# Substitutions in an antibody Fv directed at ribosomal protein L33

Our target is bacterial 50S ribosomal protein L33: MIEFYDVKSRSKVKVPEANIVKKKTTRKTKSGATQTRYQFVAEYNGMKLFKFINEETFNKATDIKEGK

Our starting binder is an antibody Fv: VH: QVQLVESGGGVVRPGRSLRLSCAASGFTFSSYAMNWVRQAPGKGLEWVAYIWKDGSTKYYRDSVKGRFTISRDDSKNTLYLQMNSLRTEDTAVYYCAREYHRYDSDGILILKFDVWGLGTTVTVSS VL: DIVMTQSPLSLSVTPGEPASISCRSSQSVVFDERSTFLDWYLQKPGHSPQLLIYLASRRASGVPDRFSGSGSGTEYTLKISRVEAEDVGVYYCMQLFEFPFTFGQGTKLEIK

A model of the two together, with the target as the first chain:
């Protein structure tokens, strides 16, 4: 179970890993440096919920499918 | 132009009821959560009530719970506040506020009260 | 309930000079490293509130770049780099992280 924020109820909710994918997004900053963002994305009551995570968490989440 | 206009305020005695309306125009009303916020004379802002986009979820500040009912009619683009058992401490200007809620392209949740109505005055006095 | 505390509650500023308003929350209003649910509003005399800043630091549409917001966790600041006459009014911070949504007490800004 991973904790997400439900904007409808303004409360934290727990979502099973089976309903979560992990994503990474890479972009360049104005200085030319590479910036990588890591997220969990959950399906919850017909909505998508997003949570920023660090690289360590992304890499350790081996039971969570990587999404496109 | 995006606009919110409240109506239904007035002067009433304690224990009476009023129904406020907030007419929305210039945007897809059904896509937004809505809030009521009030301001007593010479005082700060105070959140009153919230309703989700589809009307399924409502929240109230404790001091109005059981007395006030927030509702919406998306076919009329109108938000309502039914105020029962009014008290002198409910005296205020009442604003409706549109709550923007969207994830941006980077997955950041944007939350803001981006549009406010003009306000309608409720006075509860003996 | 999350209590929002503003400081100062009143300030008087010479036109062209900077102003700074702080807002402290009794609890964090941050969900993850990038989701900070704090708004700043200006209520000009005789008007309804208008949004200035959302997500602690992002300017709303049409807001001049002399307004900036910063902070994290429980400490937030609104800065005006050069105050103009049109900036007069009462400034409020608000958290919309959890119910009930709560405002600071307001900061009245006046021109000397």
């Amino acid at each position: 179970m991973i904790e997400f924020y439900d904007v409808k109820s303004r409360s934290k909710v727990k979502v099973p890993e089976a309903n979560i994918v992990k994503k990474k997004t890479t972009r360049k900053t104005k200085s030319g440096a590479t910036q990588t963002r890591y997220q969990f994305v959950a399906e919850y009551n017909g909505m998508k919920l997003f949570k920023f995570i660090n690289e360590e968490t992304f890499n350790k989440a081996t039971d969570i499918k990587e999404g496109k | 132009q995006v606009q919110l206009v409240e109506s239904g305020g007035g002067v009433v005695r304690p224990g009476r009821s009023l129904r406020l309306s907030c007419a929305a125009s210039g945007f897809t009303f059904s896509s937004y959560a809505m809030n009521w916020v009030r301001q007593a004379p010479g005082k700060g802002l105070e959140w009153v009530a919230y309703i989700w986009k589809d009307g399924s979820t409502k929240y109230y500040r404790d001091s109005v719970k059981g007395r006030f009912t927030i509702s919406r009619d998306d076919s009329k683009n109108t938000l309502y506040l039914q105020m029962n058992s009014l008290r002198t401490e409910d005296t205020a200007v009442y604003y409706c506020a549109r709550e923007y809620h969207r994830y941006d392209s980077d997955g950041i949740l944007i939350l803001k009260f981006d549009v406010w109505g003009l306000g309608t005055t409720v006075t509860v006095s003996s | 309930d999350i209590v929002m505390t503003q400081s100062p509650l009143s300030l008087s500023v010479t036109p062209g000079e900077p102003a700074s308003i702080s807002c402290r929350s009794s609890q964090s209003v941050v969900f993850d490293e990038r989701s900070t649910f704090l708004d700043w509003y200006l209520q000009k005399p005789g008007h309804s509130p208008q949004l200035l800043i959302y997500l602690a630091s992002r300017r709303a549409s049409g807001v001049p770049d002399r307004f900036s917001g910063s902070g994290s966790g429980t400490e937030y600041t609104l800065k005006i780099s050069r105050v103009e006459a049109e900036d007069v009014g009462v400034y409020y911070c608000m958290q919309l992280f959890e119910f009930p949504f709560t405002f600071g007490q307001g900061t009245k800004l006046e021109i000397k």

Binder residues carry the prefix H: or L: for the heavy or light chain, and residues without a prefix belong to the target. Numbering runs sequentially along each chain, following no antibody scheme.

Let's look at the site, which is mostly strands, with a loop at Val7, Lys8 and Ser9. It offers nonpolar surface at Tyr5, Val7, Phe50 and Phe52, among positive charges such as Arg10, Lys12, Arg27 and Arg37.

Every structure and outcome we discuss is computed, and nothing has been measured. We compare each candidate with the parent sequence, the best design up to that point, which changes only when a candidate scores above it.

1. We begin with H:T57Q, which scores level with the parent sequence. Threonine and glutamine both rest against Lys8, so the longer polar side chain appears to add nothing.

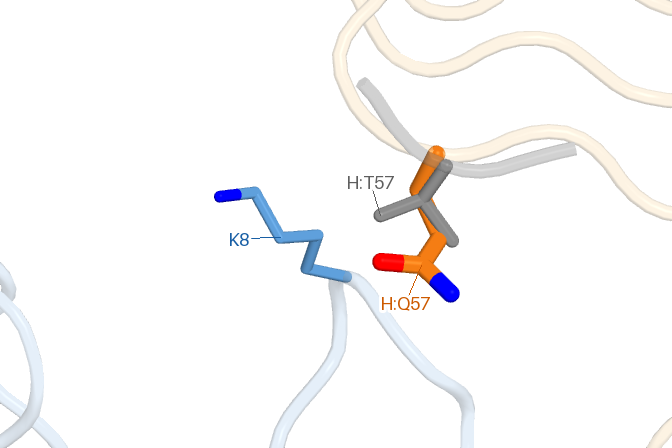
H:T57Q beside Lys8, with the old side chain in gray, the new one in orange and target residues in blue. Only one of the repeated predictions is pictured each time, with dashes for its possible hydrogen bonds; the description keeps to bonds found in a majority of the models.

2. H:E99M brings a large predicted loss. H:Glu99 forms a salt bridge with Arg10, which neutral methionine cannot do. The new complex cannot be modelled reliably, so we can only infer that the missing charge pair is responsible.

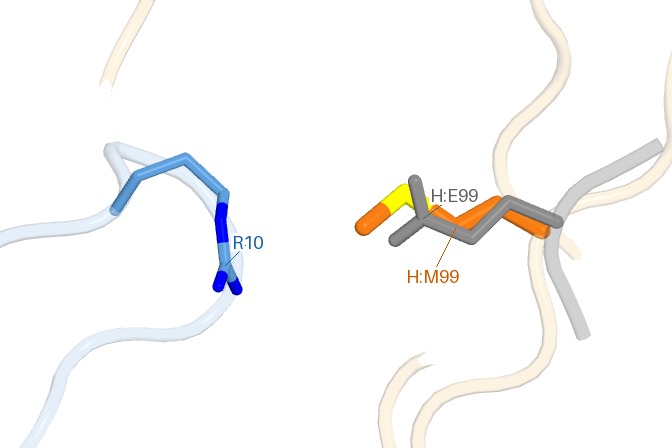
H:E99M, shown with the target's Arg10.

3. H:D106L is computed to be neutral. Aspartate pairs with Arg27, whereas leucine lies against Arg37, and both make a backbone hydrogen bond to Gln39. This salt bridge seems replaceable, perhaps because the new packing compensates.

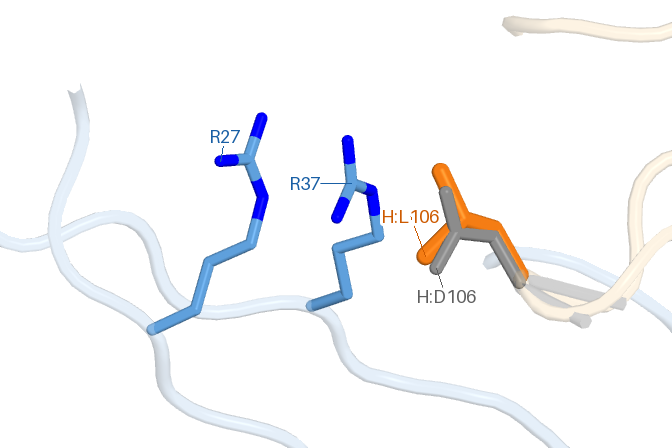
H:D106L, with the target's Arg27 and Arg37.

4. H:W52S is predicted to destabilize the complex. Tryptophan covers Val7 and Lys8, while serine makes no lasting contact, and H:Tyr50 and H:Thr57 also let go of Lys8. New contacts elsewhere, including H:Tyr103 against Val7, apparently do not make up for the loosened hold on this loop.

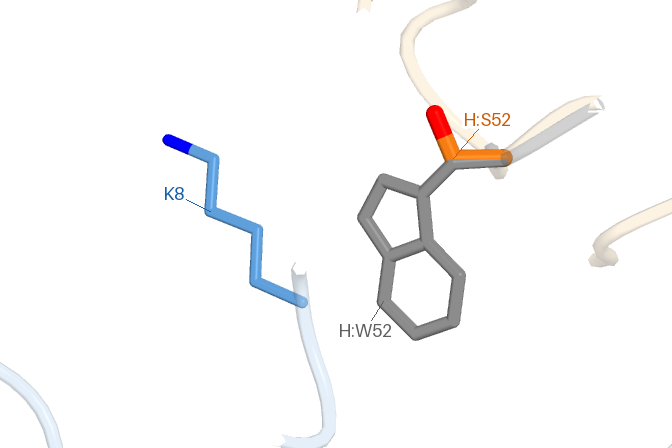
H:W52S near Lys8, with the old binder superimposed on the new pose.

5. On the light chain, L:R34G leaves predicted affinity about where it was. L:Arg34 touches Phe52 but sits near another positive charge, Arg37. Glycine gives up both the packing and the repulsion, and the effects may cancel.

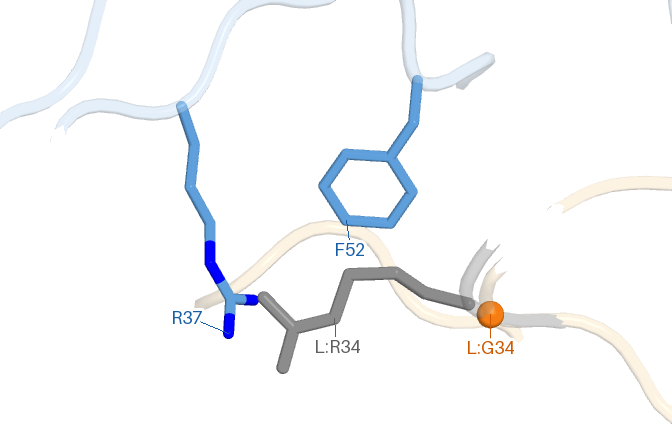
L:R34G, with the target's Arg37 and Phe52.

6. With L:L96E, we see no appreciable predicted change. Glutamate keeps the backbone hydrogen bond to Arg10, adds another to Tyr5 and forms a salt bridge with Arg10. Meanwhile, L:Asp32 loses its hydrogen bond to the Phe52 backbone. That loss, or the cost of stripping water from a charge, may offset the additions.

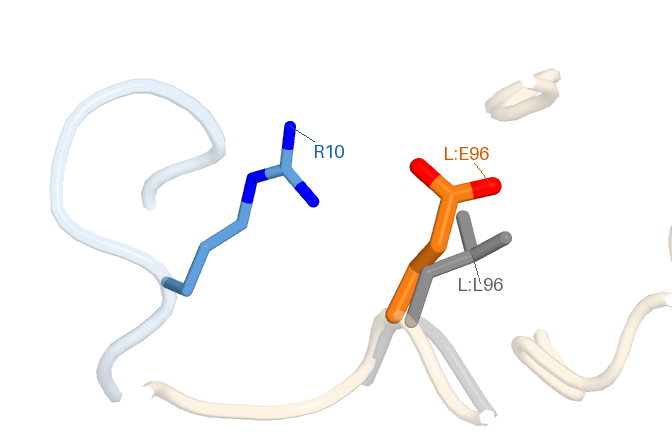
L:L96E beside the target's Arg10.

7. L:E98R scores alongside the parent sequence. Glutamate only grazes Tyr5 and Arg10, and arginine ends up near the positive Lys12. Since even a charge reversal is tolerated, this position probably contributes little.

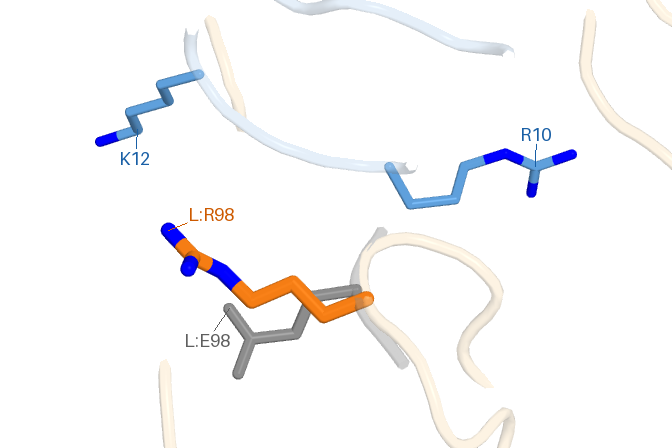
L:E98R, with the target's Arg10 and Lys12.

8. L:E33M is expected neither to enhance nor to reduce affinity. Glutamate has no persistent partner on the target, whereas methionine reaches Phe52. Methionine suits an aromatic ring, but ordering its flexible side chain may cost what the contact earns.

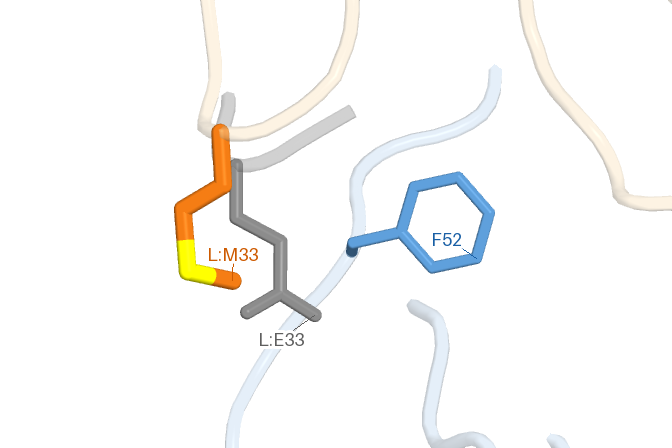
L:E33M beside the target's Phe52.

9. H:H101N is computed to be favorable, and this candidate becomes the parent sequence. Histidine and asparagine both lie against Val7, while H:Leu111 loses its contact there. The smaller side chain may fit this part of CDR-H3 more comfortably, but the contacts do not explain the gain.

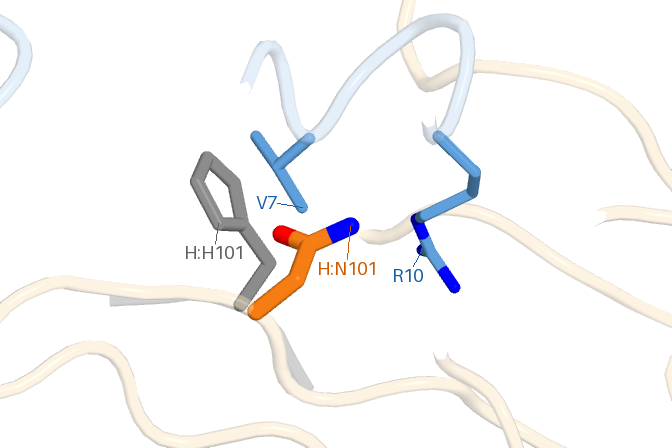
H:H101N, with the target's Val7 and Arg10.

10. L:F37R is expected to reduce affinity. L:Phe37 meets the ring of Tyr5, whereas arginine finds no stable contact. The contacts of H:Tyr59 with Ser9, H:Asp106 with Arg27 and L:Phe31 with Phe4 also disappear, suggesting that the aromatic pairing helps seat both chains.

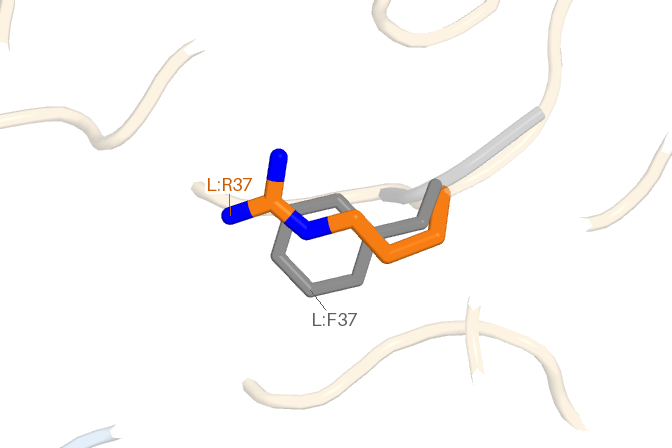
L:F37R, with the old binder overlaid on the new pose and no target residue near enough to draw.

11. L:R34D gives neither a predicted gain nor a loss. Aspartate keeps the Phe52 contact and turns the repulsion with Arg37 into a salt bridge. However, H:Asp106, which pairs with Arg37 in this parent sequence, loses that bridge, so we may simply be exchanging partners.

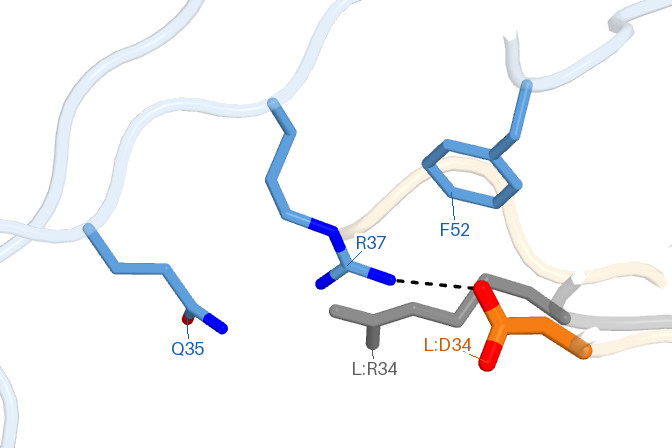
L:R34D, with the target's Gln35, Arg37 and Phe52.

12. H:L109Y scores far below the parent sequence. Leucine fits against both Tyr5 and Val7, while tyrosine retains only Val7. Nearby, H:Tyr103 trades Leu49 for Phe52, and H:Asp106 loses its links to Arg37 and Gln39. The bulkier ring probably pushes CDR-H3 out of position.

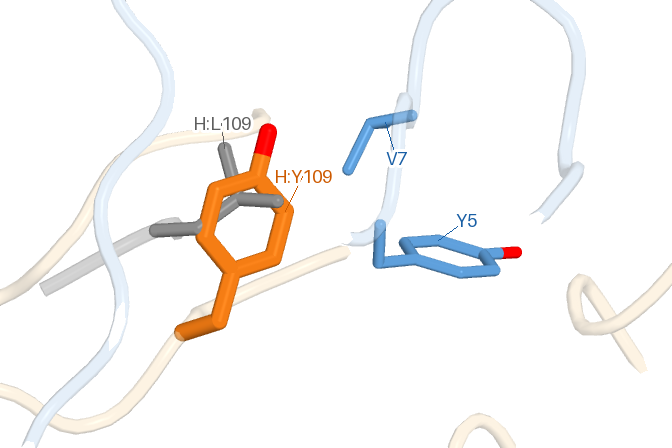
H:L109Y, with the target's Tyr5 and Val7.

13. L:F97R is computed to be unfavorable. The backbone hydrogen bond to Tyr5 survives, but the packing against that residue goes, as do contacts elsewhere with Leu49, Gln39 and Lys51. As with L:Phe37, a charged side chain seems a poor replacement for a ring beside Tyr5.

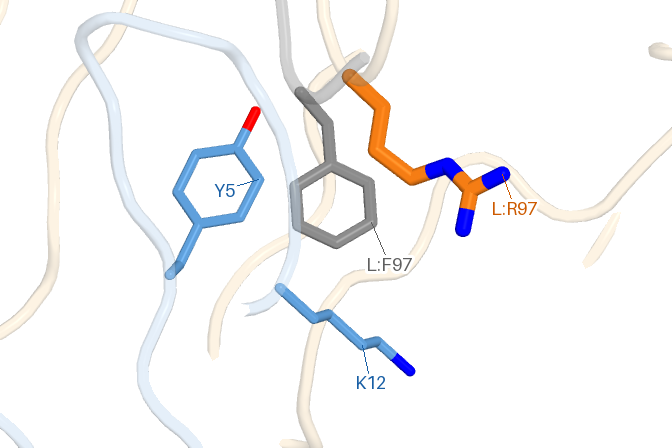
L:F97R, with the target's Tyr5 and Lys12.

14. L:R34P is predicted to stabilize the complex, and we carry it forward with H:H101N. Proline keeps arginine's contact with Phe52 without placing a positive charge near Arg37. Recall that glycine loses that packing and aspartate displaces another salt bridge. Proline may benefit from avoiding both costs, and it may also stiffen CDR-L1.

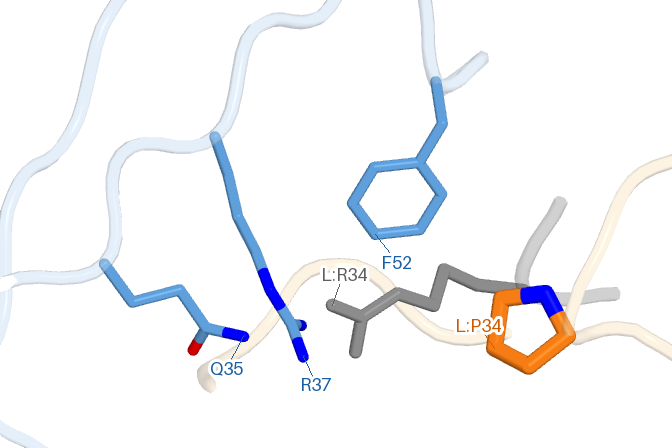
L:R34P, with the target's Gln35, Arg37 and Phe52.

15. L:V30Q scores above the parent sequence, so this substitution stays too. Neither valine nor glutamine holds a contact with the target. Elsewhere, H:Leu111 regains Val7 and L:Phe31 leaves Lys12. An indirect effect on loop shape is possible, but the contacts offer no clear reason.

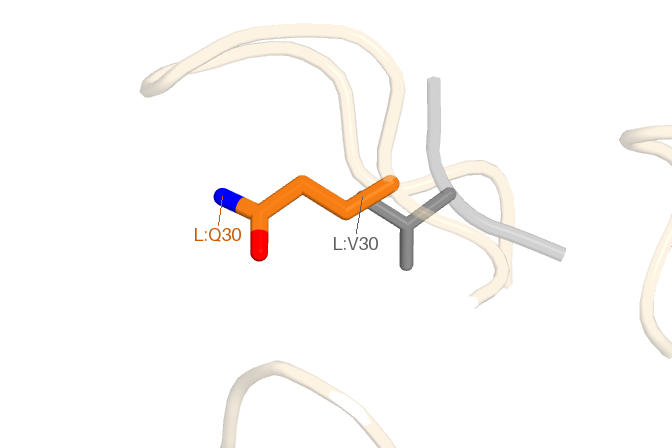
L:V30Q, with no target residue near enough to draw.

16. L:F99L makes little difference to predicted binding. Phenylalanine touches Ser9 and Arg10, and leucine only Arg10. That arginine loses its contacts with H:Leu111 and the L:Leu96 backbone but gains packing and a hydrogen bond from H:Tyr50, which may compensate.

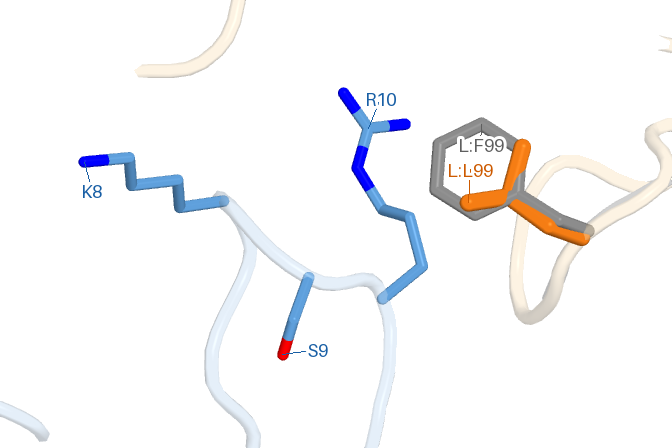
L:F99L, with the target's Lys8, Ser9 and Arg10.

17. H:W52M scores about the same as the parent sequence. Methionine gives up Val7 but still lies along Lys8, although H:Tyr50, H:Ser56 and H:Thr57 lose their contacts with that lysine. The comparison with serine suggests that this position needs enough nonpolar bulk to reach Lys8.

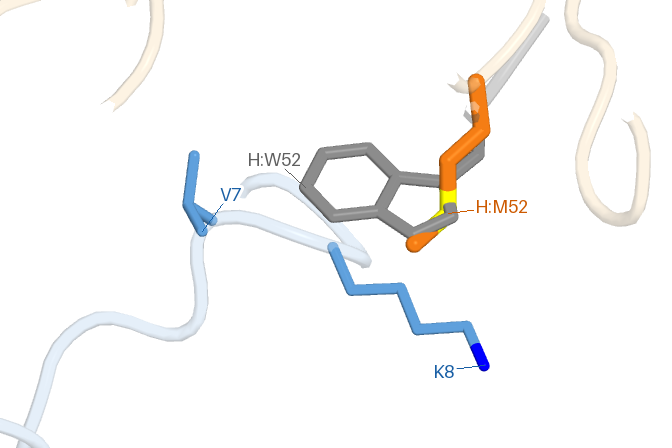
H:W52M, with the target's Val7 and Lys8.

The best design overall is therefore candidate 15, H:H101N + L:V30Q + L:R34P. It scores far above the starting binder, and its interface is predicted with confidence.

Here is its sequence: VH: QVQLVESGGGVVRPGRSLRLSCAASGFTFSSYAMNWVRQAPGKGLEWVAYIWKDGSTKYYRDSVKGRFTISRDDSKNTLYLQMNSLRTEDTAVYYCAREYNRYDSDGILILKFDVWGLGTTVTVSS VL: DIVMTQSPLSLSVTPGEPASISCRSSQSVQFDEPSTFLDWYLQKPGHSPQLLIYLASRRASGVPDRFSGSGSGTEYTLKISRVEAEDVGVYYCMQLFEFPFTFGQGTKLEIK

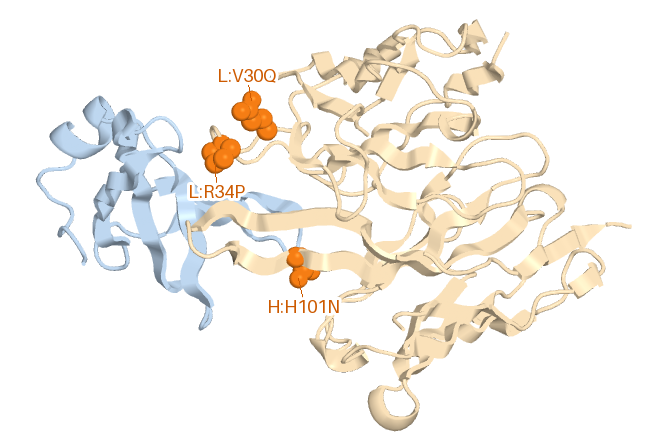
The whole final complex, with the target in pale blue, the binder in pale orange and the side chains that differ from the start as orange spheres.

So what does this target want from a binder? The predictions favor a closely fitted nonpolar surface around Tyr5 and Val7, supplied by the rings of L:Phe37 and L:Phe97 and the aliphatic H:Leu109. They also favor the negative charge of H:Glu99 facing Arg10, and a sizeable nonpolar side chain, tryptophan or methionine, at H:52 against Lys8. Around that core, they prefer L:Pro34 against Phe52, together with H:Asn101 and L:Gln30 for less evident reasons.

They argue against arginine in place of the rings beside Tyr5, tyrosine at H:109, a side chain as small as serine at H:52, and removing the charge at H:99. And although the site is rich in positive charge, the added salt bridges from L:34 and L:96 bring no predicted gain, so we should weigh each new contact against whatever it displaces.